User: The target is the archaeal stress response translation initiation inhibitor YciH: MEMRRFGKPTTVVEGLKMSERDLHELARKMKKGLAAGGTVKDGIILLQGDHRENAAKILVESGFSQGSIEIL

The starting binder is a nanobody: EVQLVESGGGLVQAGGSLRLFCAASGFSISDYSMAWLRQAPGKRREWVAYISTGGFTLYADSVRDRFTISRDNAKNTVSLQMNSLKPEDTAIYFCAARAKRPGINVYLLDYYDHWGQGTQVTVSS

Predicted starting complex, target first:
Amino acid sequence: MEMRRFGKPTTVVEGLKMSERDLHELARKMKKGLAAGGTVKDGIILLQGDHRENAAKILVESGFSQGSIEIL
Amino acid sequence: EVQLVESGGGLVQAGGSLRLFCAASGFSISDYSMAWLRQAPGKRREWVAYISTGGFTLYADSVRDRFTISRDNAKNTVSLQMNSLKPEDTAIYFCAARAKRPGINVYLLDYYDHWGQGTQVTVSS
């Protein structure tokens, strides 16, 4: 196993107030749209790679207000 | 004043165990996501384990099934149980905290507001 795995970026999307089912649907859309691996755990979407800007774009396209989204 | 202080580091033989502790002062960790990160000599600081305000945990692949992060909101502490230690686990281990924020937040898993000074873990072969 290579030590480079320690620095691998993971994008987190947190603060979504929706059902587990809707979260999985949104995560599926993000994974497909970003060609990225990922999962949903405990109300959080995790995406392999640095997809912060593009995940935020998908949120806006999905109906979330841009003003409610903070990219950190 | 916000402070995170790590303890429990030391020298241990490969295959051994250590338990790290992180004591928080100046804030309640109940409103914070907490994490352990580590930095090996000559390498970037990397996340190791994460625990959300609600108790959800996430681990780096390299430590999965060997390390366990826990929080104790009443004692305002976070701990990392490290089992089956390997020489490649040698690093300075940092405790970190991220405040719960309103709204939707999109960030990298290693983003944190407060950091401790670190505790050295050395695993000898």

Where do they meet?

Reply: Numbering sequentially along each chain, the binder's CDR3 pairs its backbone with target T10, V12 and E14 on one side and S68, E70 and L72 on the other. CDR2 rests against target D42 and L46. All structures and binding effects here come from computation, not from experiment.

User: The first trial is S52N+F56A+V106I. Binder S52 grazes target D42, F56 rests on it, and V106 contacts target V13 and R52. What happens?

Reply: Together, the swaps are predicted to stabilize the complex, and this becomes the working design. N52 hydrogen-bonds to target E14, and the alanine still touches D42. I106 additionally reaches target A55, A56 and I69. Fuller packing and the new bond may both help, but neither is isolated.

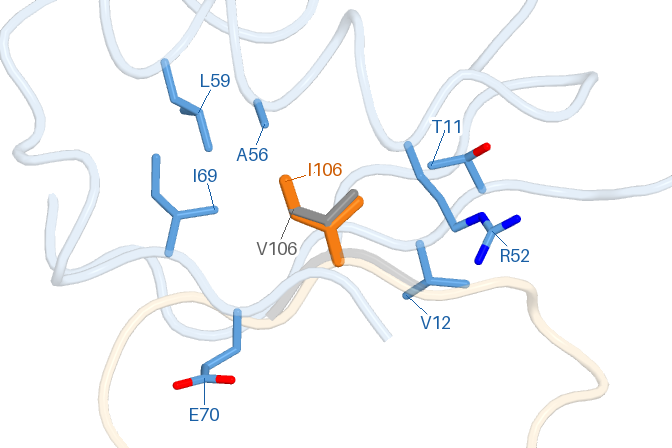
V106I near target R52, A56 and I69, with the old side chain gray, the new one orange and target residues blue. These views use one predicted model apiece and draw its polar contacts as dashes; the text counts only contacts that most of the models share.

User: What about N52Y+R101L+G103S? N52 bonds to target E14, R101 lies against target E70 and L72, and G103 skims target E14, G15 and S68.

Reply: The set is predicted to destabilize the complex greatly. Y52 keeps the bond and adds target I44, but L101 loses L72, and binder I104 loses target L59. Lost packing may contribute.

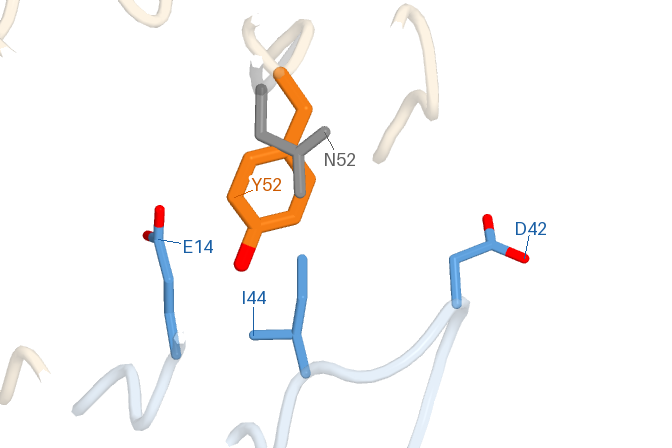
N52Y beside target E14, D42 and I44.

User: And N52Y+L108N+Y111V? Besides N52's bond to target E14, L108 touches target D50 and R52, and Y111 touches target L72.

Reply: Strong destabilization is predicted. No reliable pose emerges, so contacts cannot explain it.

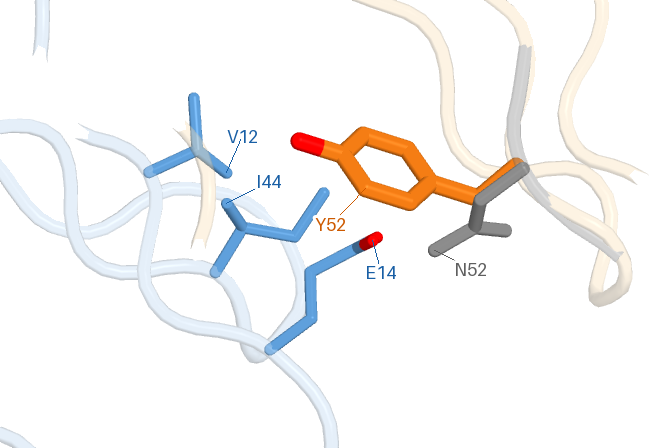
N52Y overlaid on the earlier pose, near target V12, E14 and I44.

User: How does N105W+L108K fare? N105 pairs its backbone with target E14, and L108 lies against target D50 and R52.

Reply: It is predicted to destabilize the complex. W105 keeps the backbone bond, but K108 brings a positive charge near target R52, and binder N52 loses its bond to E14. Repulsion is a plausible contributor.

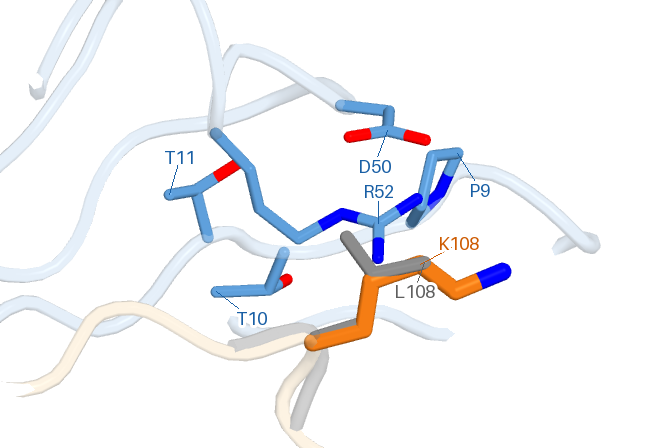
L108K near target P9, D50 and R52.

User: Next is I104T+I106V+Y111S. I104 sits among target L16, L59, F64 and I69, I106 spans target V13 and the helix around A55, and Y111 touches target L72.

Reply: These swaps are predicted to destabilize the complex severely. The binder cannot be placed reliably, so loss of hydrophobic bulk is only a possible cause.

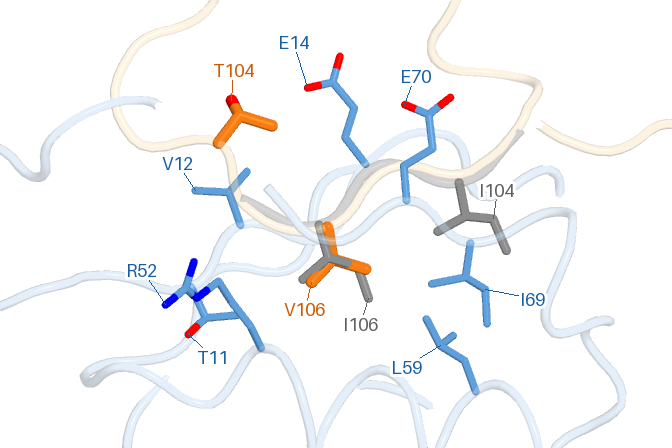
I106V and I104T near target R52, L59 and I69.

User: What of I104N+I106V+Y107V? It changes the same isoleucines plus Y107, which contacts target V12, E14 and L72 and hydrogen-bonds to E14.

Reply: The prediction is a less stable complex. N104 adds hydrogen bonds to target S68 but loses L59 and I69. V106 loses target A55, A56 and I69, and V107 loses E14. Backbone pairing survives, suggesting that the cost lies in the side chains.

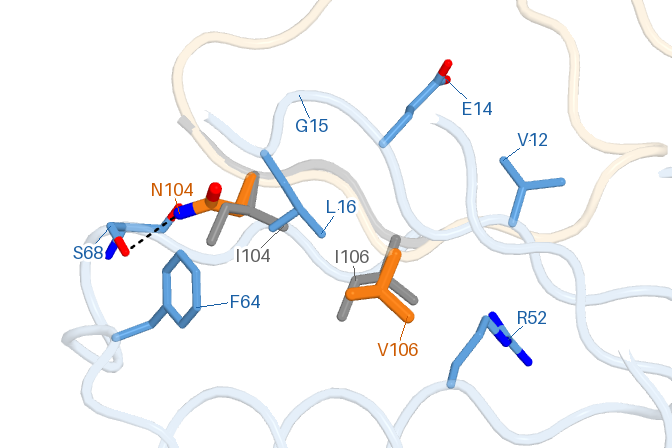
I106V and I104N near target L16, R52, F64 and S68.

User: And I106V+Y107F+L108G? I106 reaches the target helix, Y107 bonds to target E14, and L108 touches target D50 and R52.

Reply: This is predicted to destabilize the complex sharply. V106 and F107 lose their backbone bonds, retaining only contact with target R52 and V12 respectively, and G108 has no lasting contact. Smaller side chains and a flexible glycine may loosen the loop.

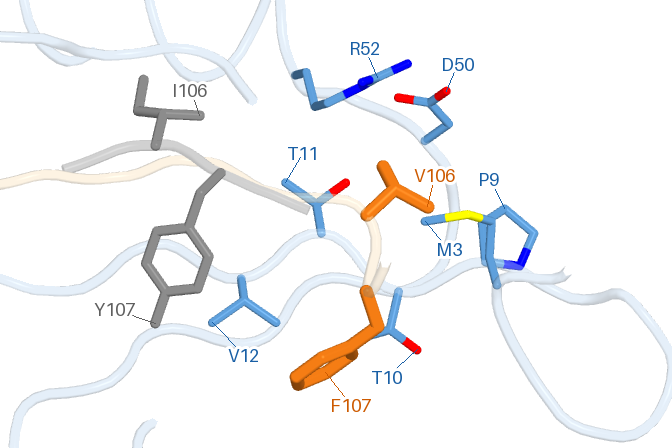
I106V and Y107F near target V12 and R52, with the old binder overlaid on the new pose.

User: What does K100H+L108Y do? K100 makes no consistent target contact, while L108 rests on target D50 and R52.

Reply: The pair is predicted to stabilize the complex, and both swaps join the working design. Y108 keeps those contacts, hydrogen-bonds to both residues and reaches target P9. Tyrosine plausibly suits this charged patch by offering a ring for packing and a polar tip. H100 still has no lasting contact, though an indirect contribution is possible.

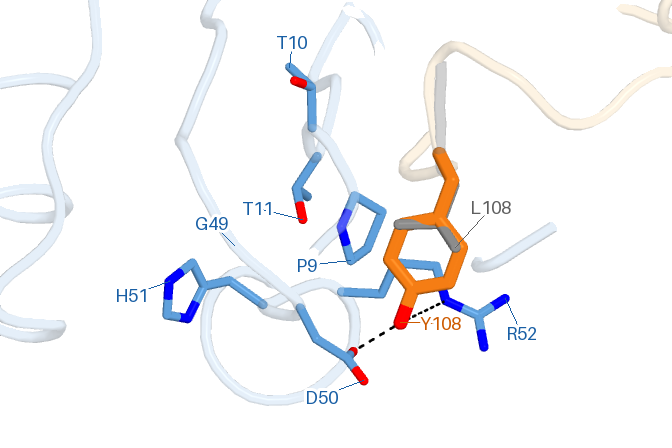
L108Y near target P9, D50 and R52.

User: How about I104S+I106L? I104 contacts target L16, L59, F64 and I69, and I106 now contacts target V13, R52, A56 and I69.

Reply: A large destabilization is predicted. S104 keeps its backbone bonds but loses all that packing. L106 gains target A55 and L59 and loses I69. Serine probably leaves a hydrophobic hollow unfilled, and leucine's different branching may fit less well.

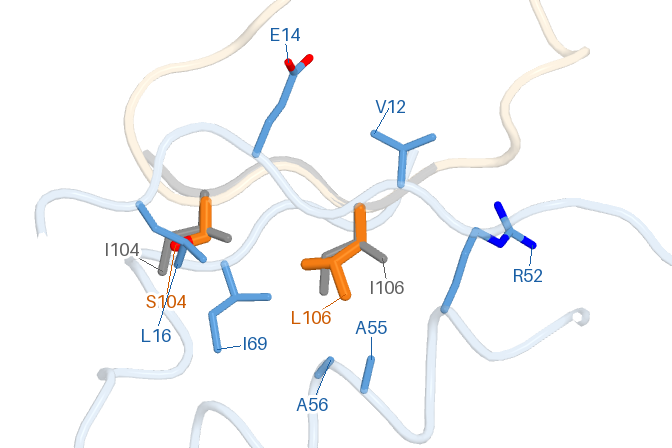
I106L and I104S near target L16, A55, A56 and I69.

User: Next is Y107T+Y108N+D110E. Y107 contacts target V12, E14 and L72, and Y108 bonds to target D50 and R52. D110 touches target M3 and forms a salt bridge with R4.

Reply: The combination is predicted to destabilize the complex greatly. Removing neighbouring rings may cost packing, but there is no dependable pose to show it.

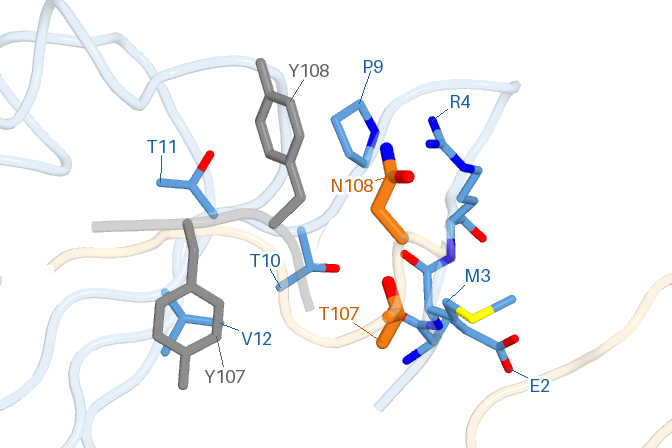
Y107T and Y108N overlaid on the earlier pose, near target P9, T10 and V12.

User: What about I104S alone, in the target's L16, L59, F64 and I69 cluster?

Reply: That swap is predicted to destabilize the complex. Again the backbone bonds stay and the packing goes, supporting a need for hydrophobic bulk here. The penalty is smaller than for I104S+I106L, which suggests that leucine carries its own cost.

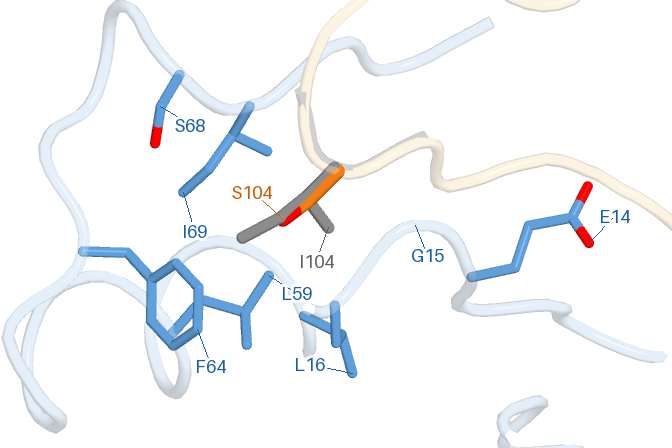
I104S among target L16, L59, F64 and I69.

User: And Y108E? The tyrosine touches target P9 and bonds to D50 and R52.

Reply: It is predicted to destabilize the complex severely, leaving no trustworthy pose. Glutamate lacks the ring and might be repelled by target D50, despite the positive R52 nearby.

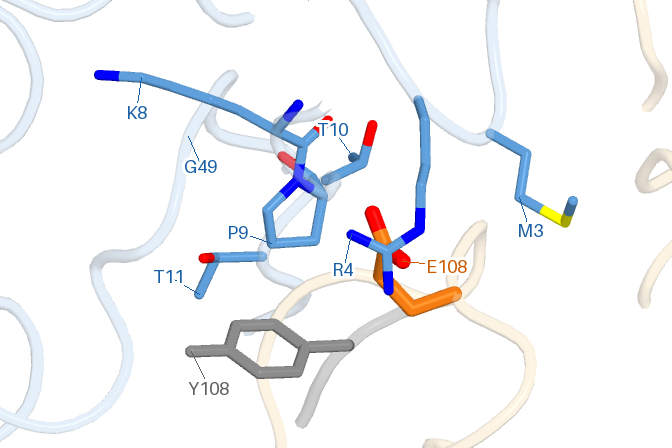
Y108E overlaid on the earlier pose, near target P9, T10 and G49.

User: What happens with A56F+I106L? Binder A56 touches target D42, and I106 sits among target V13, R52, A56 and I69.

Reply: The complex is predicted to be far less stable. F56 still touches D42, and L106 adds target A55, L59 and I71. Elsewhere, binder R101 gains a salt bridge to target E70, but binder N52, L58 and I104 lose target E14, I44 and L59 respectively. The new side chains may gain room at their neighbours' expense.

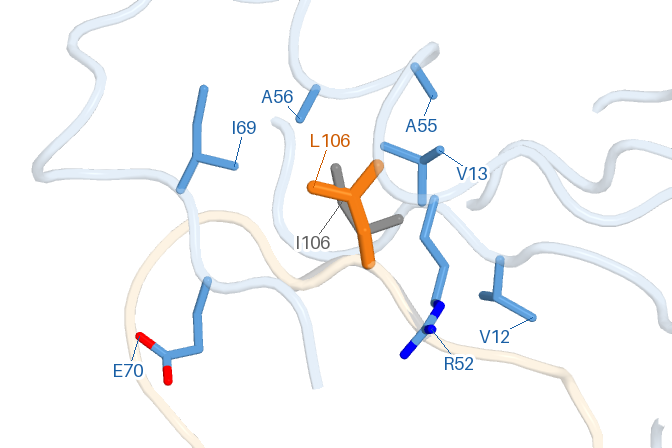
I106L among target V13, A55, A56 and I69.

User: Consider N52R+I104R+D110K. N52 bonds to target E14, I104 occupies the hydrophobic cluster, and D110 pairs with target R4.

Reply: These are predicted to destabilize the complex strongly. The pose is uncertain, but burying a charge at 104 and placing lysine near target R4 could both be costly.

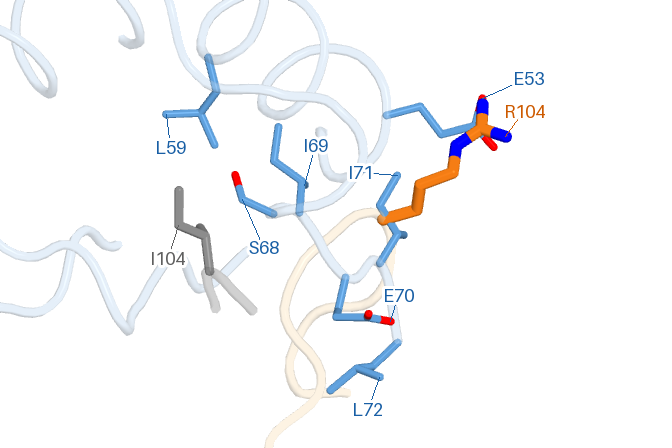
I104R overlaid on the earlier pose, near target L59, S68 and I69.

User: And R101N+Y108D+D110K? R101 touches target E70 and L72, Y108 bonds to target D50 and R52, and D110 pairs with target R4.

Reply: Heavy destabilization is predicted here too, with no reliable placement. Aspartate near target D50 and lysine near R4 might each face a like charge.

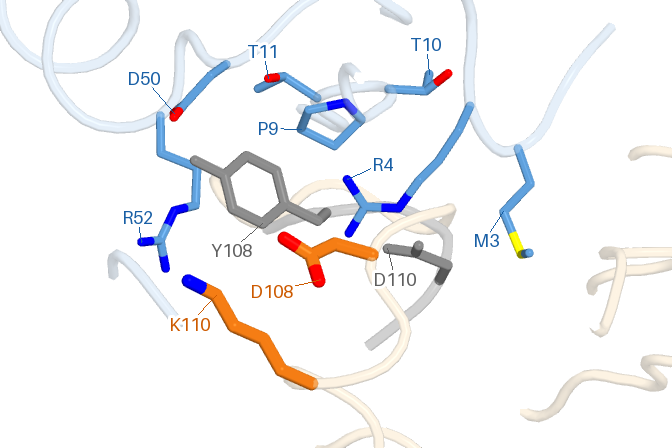
Y108D and D110K overlaid on the earlier pose, near target R4, D50 and R52.

User: What does Y107F do alone? Y107 lies against target V12, E14 and L72 and hydrogen-bonds to E14.

Reply: It is predicted to stabilize the complex and enters the working design. F107 keeps its backbone bond to V12 and its packing against V12 and E14, while giving up the E14 bond and L72. Binder R101 gains a salt bridge to target E70, and framework R44 touches target F6. The hydroxyl appears dispensable, and removing it may let nearby residues settle better.

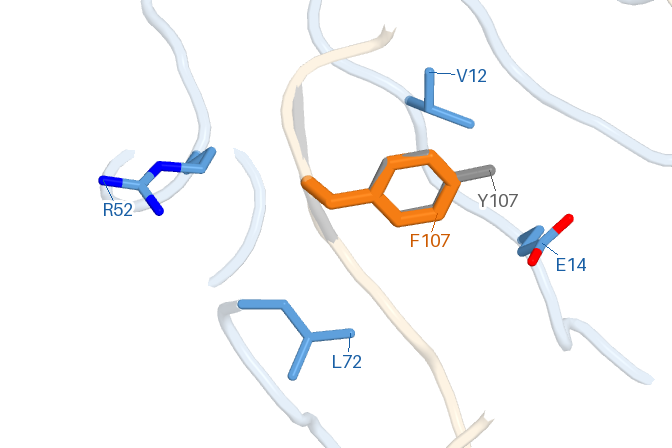
Y107F near target V12, E14 and L72.

User: How about Y50K+R101H? Binder Y50 hydrogen-bonds to target E14, and R101 touches target L72 and forms that salt bridge with E70.

Reply: The pair is predicted to destabilize the complex greatly. Binder K50 and D61 form salt bridges with target E14 and K41 respectively. However, H101 lacks the E70 bridge, and binder N52 and A56 lose target E14 and D42. The new charge pairs apparently fail to compensate.

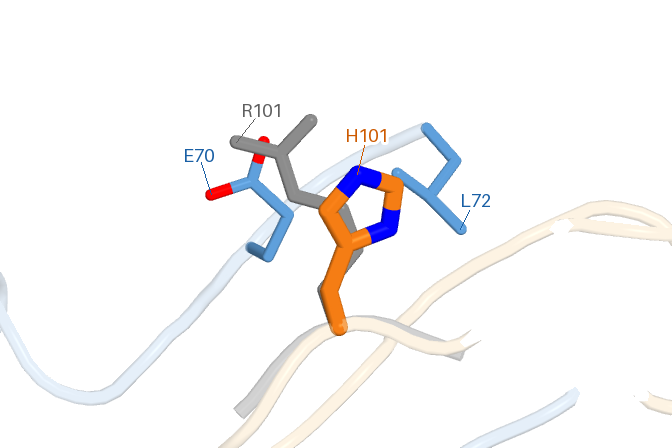
R101H beside target E70 and L72.

User: Which design comes out best overall?

Reply: The one carrying S52N+F56A+K100H+V106I+Y107F+L108Y, which is predicted to stabilize the complex greatly relative to the start: EVQLVESGGGLVQAGGSLRLFCAASGFSISDYSMAWLRQAPGKRREWVAYINTGGATLYADSVRDRFTISRDNAKNTVSLQMNSLKPEDTAIYFCAARAHRPGINIFYLDYYDHWGQGTQVTVSS

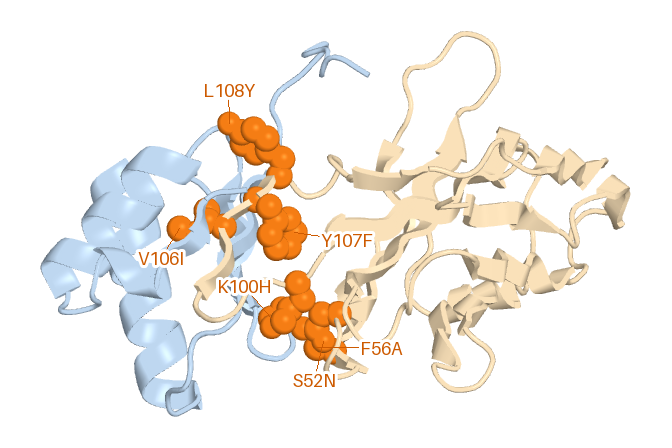
The whole final complex, with the target pale blue, the binder pale orange and side chains that differ from the start as orange spheres.

User: What does this target want from a binder?

Reply: The predictions favor a CDR3 whose residues 104 to 109 pair through their backbone with the target while placing well-fitted side chains against it. That means isoleucine at 104 for the cluster around target L16 and F64, and isoleucine at 106 between target V13 and the helix. Phenylalanine suits 107, over target V12, and tyrosine suits 108, where it bonds to target D50 and R52.

Around this core, the favored design has Y50 and N52 bonding to target E14, pairs R101 with target E70, and retains D110, though the evidence for these comes from combined swaps. The predictions argue against small polar or charged residues at 104, leucine at 106, and charged or small residues at 108. They also warn against adding a contact that displaces neighbouring ones.